Mutating a nanobody against a DUF2924 domain-containing protein

The target is a DUF2924 domain-containing protein from Xanthomonadaceae: MRRLKPGTRLLRAWQGKTYTVTVADPGFVYEGKTYGSLSVIAREITGTPWSGPVFFGLKKVASAKAAT

The starting nanobody, numbered sequentially rather than by an antibody scheme: QVQLVESGGSLVQPGGSLRLSCAASGRTSSLSAMGWFRQAPGKEREFVAAISWRANITNYADSAKGRFTLSRDNTKNTVYLQMNSLKPDDTAVYYCAAQLGETMILDPDYFDYWGQGTQVTVSS

The two are predicted to dock like this:
């Protein structure tokens, strides 16, 4: 996963709501709180374990792209 | 696969206005964002403006706030960048970019699709 520049905004729409995370140095800011990982934020949002990088689109689930 | 076609780049005088458009076609059902980046000779590509397709929220770079307006036409998967009060520093190739998925990430490395660019030149 590439390091995101502090200040970068991630806007994820999920189940009719929009969730905003701001990259900080260190960690991530969500709803005014600083978190050490995106996975904790994703779990708070969904109520289930989730890879934060996958949930926020920073890392793709499996290599679904076929060689062209 | 998503194809992006820009149009509207031109030569304009300082203080002038220009409207860029970008139409997306292909597999557009998963769009999470569309927007504009620009690159001047000898400079890095920089963010200008993007709209979150799912949240319908627009984000602007500081250099664009108050002068540029990004809007969308949902019926055509098209975004428009209205650029007012143009300055020579705005001279660049303007690239339309699109991001798929559920999240808008305001980082060019996460935009998977790019147009060919349209030249905007602001010169007296």
């Amino acid at each position: 996963m590439r390091r995101l520049k502090p200040g970068t905004r991630l806007l994820r729409a999920w189940q009719g709501k929009t969730y905003t995370v701001t990259v900080a140095d260190p960690g991530f800011v969500y709803e005014g709180k600083t978190y050490g990982s995106l996975s904790v934020i994703a779990r708070e949002i969904t109520g289930t374990p989730w890879s934060g990088p996958v949930f926020f689109g920073l890392k793709k689930v499996a290599s679904a792209k076929a060689a062209t | 696969q998503v194809q992006l076609v820009e149009s509207g780049g031109s030569l304009v005088q300082p203080g002038g206005s220009l409207r860029l458009s970008c139409a997306a076609s292909g597999r557009t059902s998963s769009l999470s964002a569309m927007g504009w980046f620009r690159q001047a000779p000898g400079k890095e590509r920089e963010f200008v403006a993007a709209i979150s397709w799912r949240a319908n929220i627009t984000n602007y770079a500081d250099s664009a706030k108050g002068r540029f307006t990004l809007s969308r036409d949902n019926t055509k998967n098209t975004v428009y960048l209205q650029m007012n009060s143009l300055k020579p520093d705005d001279t660049a190739v303007y690239y339309c970019a699109a991001q798929l998925g559920e999240t808008m990430i305001l980082d060019p490395d996460y935009f998977d699709y790019w147009g060919q660019g349209t030249q905007v030149t602001v010169s007296s």

Every structure and every change in binding described here is a prediction, not a measurement.

Q: The starting nanobody is our template, and the first mutant is N56L+M104L+Y110F. N56, in CDR2, has no lasting target contact. In CDR3, M104 lies against target L11 and pairs with its backbone, while Y110 touches target R2, L4 and L58. Does binding improve?

A: Yes, predicted binding improves greatly, and this becomes the template. L104 and F110 keep their predecessors' contacts. L56 reaches target A13 and G16, and both it and binder A55 gain backbone hydrogen bonds with target T18. Binder L106 settles against target R9 and L11, though E102 loses a backbone bond to target A13. Better CDR2 anchoring plausibly helps, but no single mutation can claim the credit.

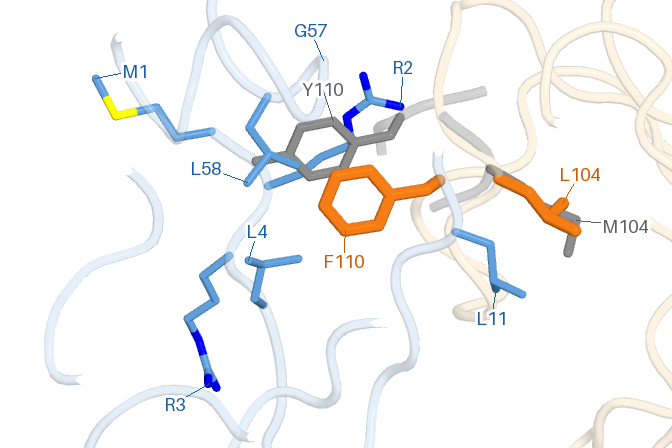
Y110F and M104L near target R2, L4, L11 and L58, with old side chains gray, new ones orange and target residues blue. These views use one predicted model apiece and draw its polar contacts as dashes; the discussion ignores those that don't recur across predictions.

Q: E102I alters a CDR3 glutamate resting against target R12. Would swapping the template for this mutant improve our hit?

A: Yes, a predicted improvement, and we carry it forward. I102 touches the same arginine. The glutamate formed no salt bridge there, so a hydrocarbon side chain probably makes better use of the arginine's nonpolar stem.

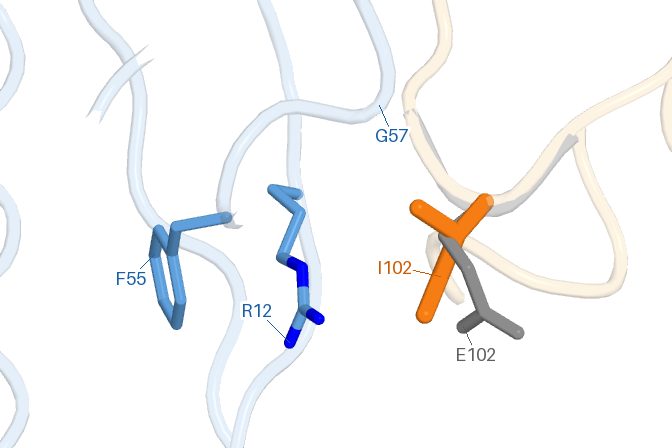
E102I with target R12, F55 and G57.

Q: L56W changes the leucine touching target A13. Would that be a step backward?

A: Yes, predicted binding worsens, so the template stays. W56 still meets target A13, and binder F110 picks up target R3. The contacts leave the decline unexplained, though tryptophan may be too bulky here.

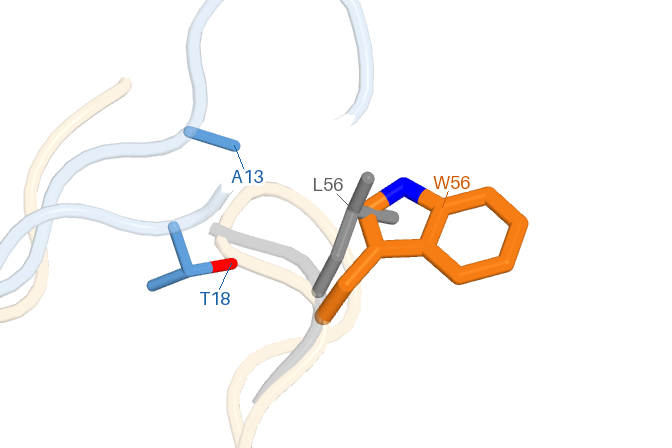
L56W with target A13 and T18.

Q: In L56N+L104F, one leucine touches target A13, and the other meets target L11 through both side chain and backbone. Would the mutant bind weaker than the template, or stronger?

A: Much weaker, by prediction, and we drop it. F104 keeps both interactions, but N56 loses steady contact. Binder I57 and L106 leave target L11, and A55 trades its hydrogen bond to target T18 for simple contact. This suggests that L56 helps seat CDR2, although the larger F104 could also displace its neighbours.

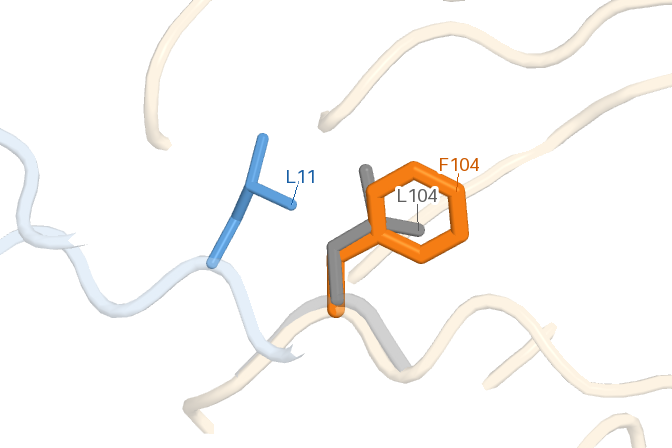
L104F with target L11.

Q: Consider L56F+T103L. L56 touches target A13, while T103 nestles among target L10, L11, R12 and F56, hydrogen bonding to that phenylalanine's backbone. Is binding better than the template's?

A: No, predicted binding declines sharply, and we keep the template. The complex cannot be modelled reliably, so new contacts are unknown. Leucine lacks threonine's hydroxyl and may crowd this snug site, but the ring at binder position 56 could share the blame.

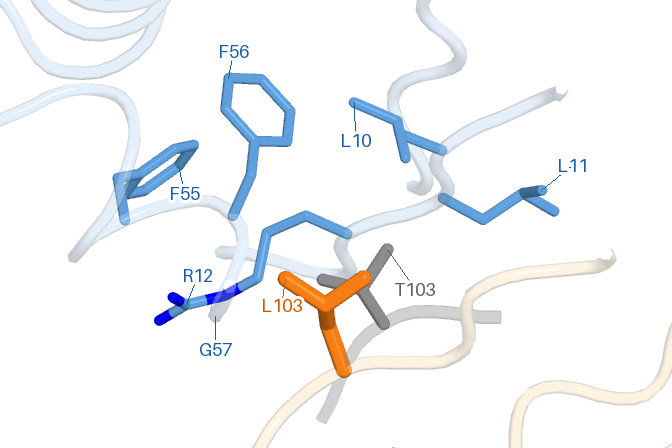
T103L with target L10, L11, R12 and F56.

Q: R54K+I57T alters two CDR2 residues: R54 only grazes target A13, and I57 lies against target L11 and T18. Would this swap improve our hit?

A: No, it is predicted to be a lateral change, and the template stands. Both new residues keep the old contacts, and binder L56 adds target G16. Lysine preserves the charge and threonine preserves isoleucine's branching near the backbone, which may explain the tolerance.

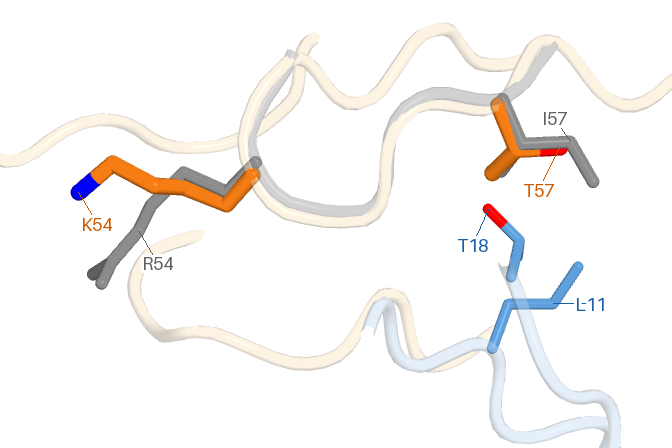
I57T and R54K with target L11 and T18.

Q: Take L56F+I102L+F110L. L56 touches target A13, I102 touches target R12, and F110 covers target R2 and L4. Is this a step backward?

A: Yes, predicted binding worsens greatly, so we set it aside. No trustworthy arrangement of the complex emerges. All three positions stay hydrophobic, which suggests that shape matters too, though we cannot tell which change does the harm.

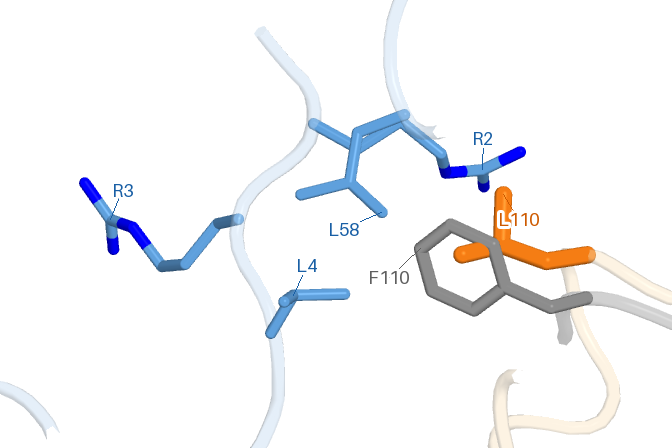
F110L with target R2, R3, L4 and L58.

Q: In R54S+I102Y+D107E, R54 brushes target A13, I102 leans on target R12, and D107, in CDR3, forms a salt bridge with target K5. Weaker than the template, or stronger?

A: Much weaker is the prediction, and the template remains. Yet S54 still brushes target A13, and Y102 keeps target R12, reaches target G57 and hydrogen bonds to the backbone of target V54. E107 retains the salt bridge and adds a hydrogen bond to target T8. These contacts do not explain the loss: a busier interface need not be a better one.

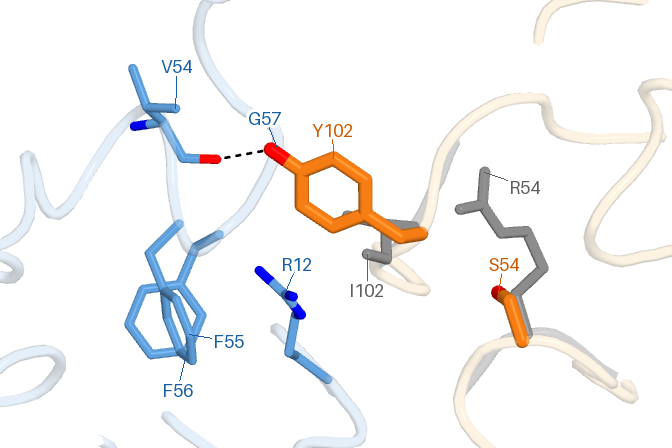
I102Y and R54S with target R12, V54 and G57.

Q: L100V+L106I changes two CDR3 leucines. L100 has no persistent target contact, while L106 pairs with the backbone of target R9 and rests against target R9 and L11. Does binding improve over the template?

A: Yes, predicted binding improves, and this becomes the template. V100 stays clear of the target and I106 keeps the same partners, so the contacts offer no explanation. Valine and isoleucine favor extended backbones and might steady CDR3 along the target strand, but neither mutation is tested alone.

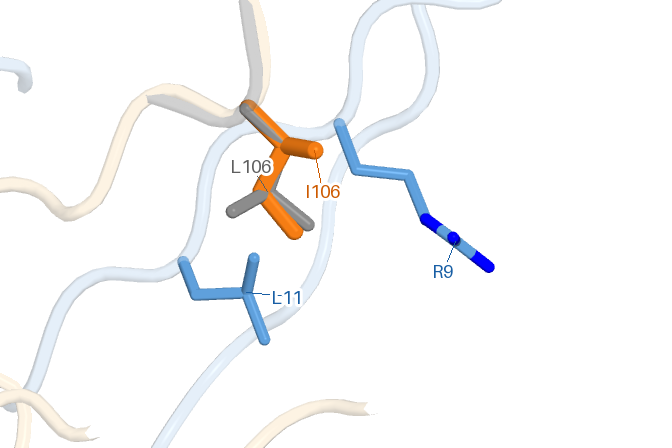
L106I with target R9 and L11.

Q: I57D replaces the isoleucine lying against target L11 and T18. Would the swap improve our hit?

A: No, it is a large predicted setback, and we keep I57. D57 leaves target L11 and scarcely reaches target T18. Binder A55 and L56 lose their backbone bonds to target T18, and L56 leaves target A13, though CDR3 gains a little contact. Since threonine is tolerated in R54K+I57T, the likely trouble is a charge beside the target's leucine, rather than polarity as such.

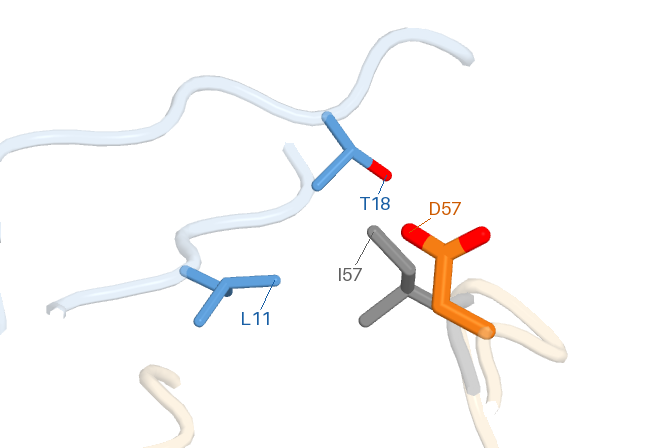
I57D with target L11 and T18.

Q: Consider L56D+L104I. L56 touches target A13 and makes a backbone bond with target T18, while L104 lies along target L11, backbone to backbone. Would this be a step backward?

A: Yes, predicted binding falls steeply, and the template holds. I104 preserves the interactions with target L11, but D56 has no stable contact, and binder A55 loses its bond to target T18. As with asparagine, a short polar residue at binder position 56 seems to loosen CDR2, although I104 may contribute.

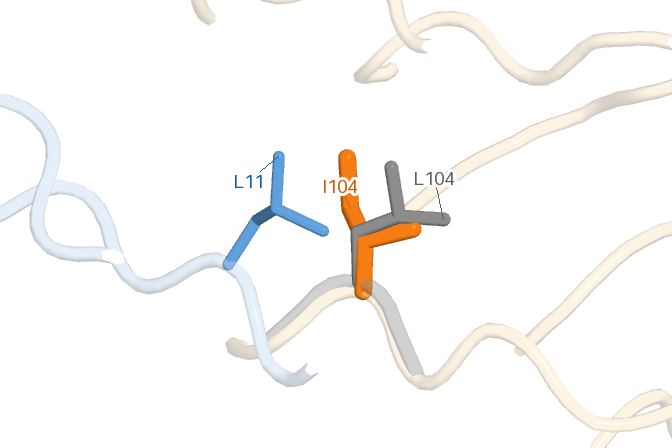
L104I with target L11.

Q: In I102Q+I106R+D109Y, I102 touches target R12, and I106 lies against target R9 and L11, pairing with the R9 backbone. D109, also in CDR3, has a backbone hydrogen bond with target R2 and a salt bridge with target K5. Would the mutant bind weaker or stronger?

A: Far weaker, the prediction says, so it goes no further. Its placement is too uncertain to read contacts from. Adding an arginine and removing an aspartate probably suits this positively charged surface poorly, and two hydrophobic side chains disappear as well.

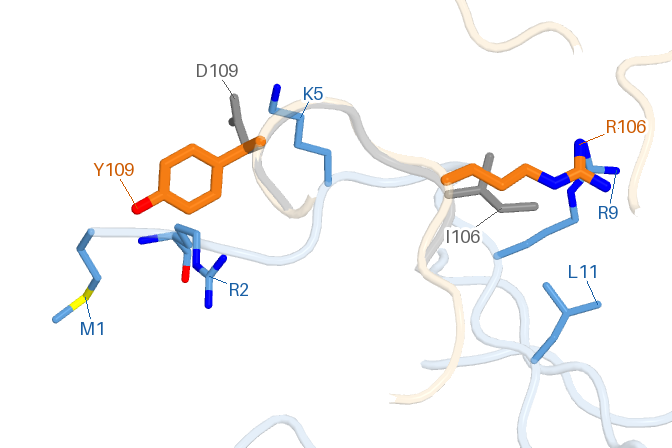
D109Y and I106R, overlaid on the template's pose, with target R2, K5, R9 and L11.

Q: Now try I57E+L104S+D109T. I57 touches target L11 and T18, L104 runs alongside target L11, and D109 engages target R2 and K5. Is binding better than the template's?

A: No, predicted binding declines greatly, and the template stays. The modelling finds no dependable binding position. Stripping hydrophobic cover from target L11 and removing a partner for target K5 could both be costly, but their shares are unknown.

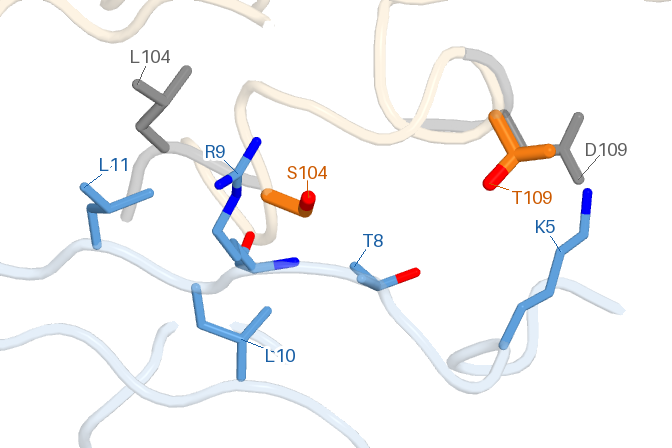
L104S and D109T, overlaid on the template's pose, with target K5, R9 and L11.

Q: L104K+D107E changes the leucine paired with target L11 and the aspartate that forms a salt bridge with target K5. Would this swap improve our hit?

A: No, it is a major predicted setback, with no credible bound structure, and we discard it. Lysine would put a positive charge beside a leucine flanked by target arginines, a plausible mismatch. Still, E107 also appears in an earlier mutant that fares badly, so it cannot be cleared.

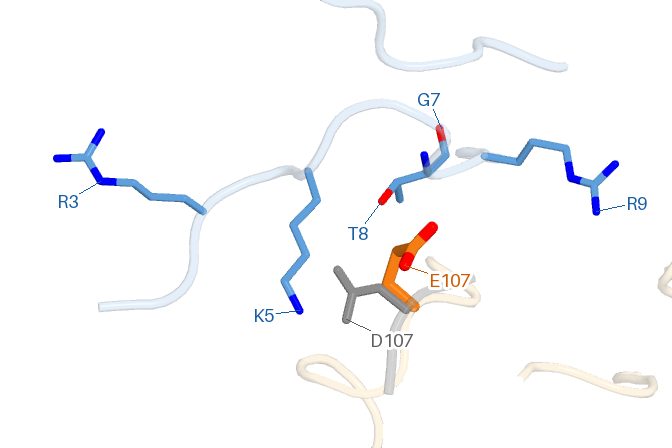
D107E, overlaid on the template's pose, with target K5, T8 and R9.

Q: I105Y alters a CDR3 isoleucine that rests on target L10. Is that a step backward?

A: Yes, binding is predicted to worsen, and I105 stays. Y105 keeps target L10, reaches target L4 and L58, and hydrogen bonds to the backbone of target F56. However, binder T103 loses contact with target L11. The ring may gain its extra reach by disturbing the fit of the loop.

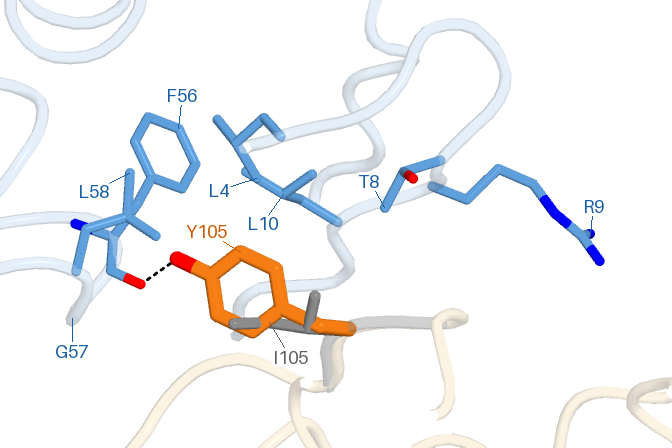
I105Y with target L4, L10, F56 and L58.

Q: D109Y, on its own, replaces the aspartate that has a salt bridge with target K5 and a backbone bond with target R2. Weaker than the template, or stronger?

A: Weaker, by prediction, so we keep D109. Y109 lies against target R2 but makes neither polar interaction. The salt bridges from binder D107 to target K5 and from binder D112 to target R2 also vanish, suggesting that these aspartates work as a network.

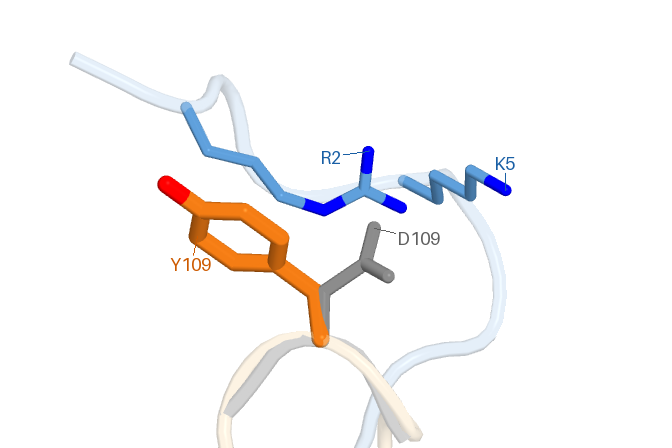
D109Y with target R2 and K5.

The best design overall carries N56L+L100V+E102I+M104L+L106I+Y110F. It is predicted to bind far better than the starting nanobody, and its interface is modelled with confidence.

Its sequence is: QVQLVESGGSLVQPGGSLRLSCAASGRTSSLSAMGWFRQAPGKEREFVAAISWRALITNYADSAKGRFTLSRDNTKNTVYLQMNSLKPDDTAVYYCAAQVGITLIIDPDFFDYWGQGTQVTVSS

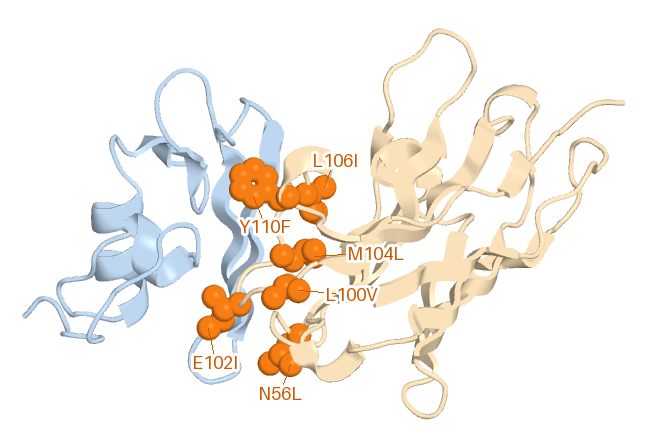
The whole final complex, with the target pale blue, the binder pale orange and side chains that differ from the start as orange spheres.

So what does this target want? The predictions favor a CDR3 that pairs with the backbone of target R9 and L11 through binder I106 and L104, with compact hydrophobic side chains there and at I102 and I105 covering target R9 through R12. They favor keeping the small hydroxyl-bearing T103 beside target F56, the ring of F110 over target R2 and L4, and acidic D107, D109 and D112 facing target K5 and R2. In CDR2, they favor leucine at position 56 against target A13 and an uncharged, branched residue at position 57 against target L11 and T18. Several of these preferences rest on combined mutations or retained contacts and are less certain.

The predictions argue against placing charge beside target L11, giving up the charge at binder position 109, and putting large rings at binder positions 56 or 105, even when a ring adds contacts.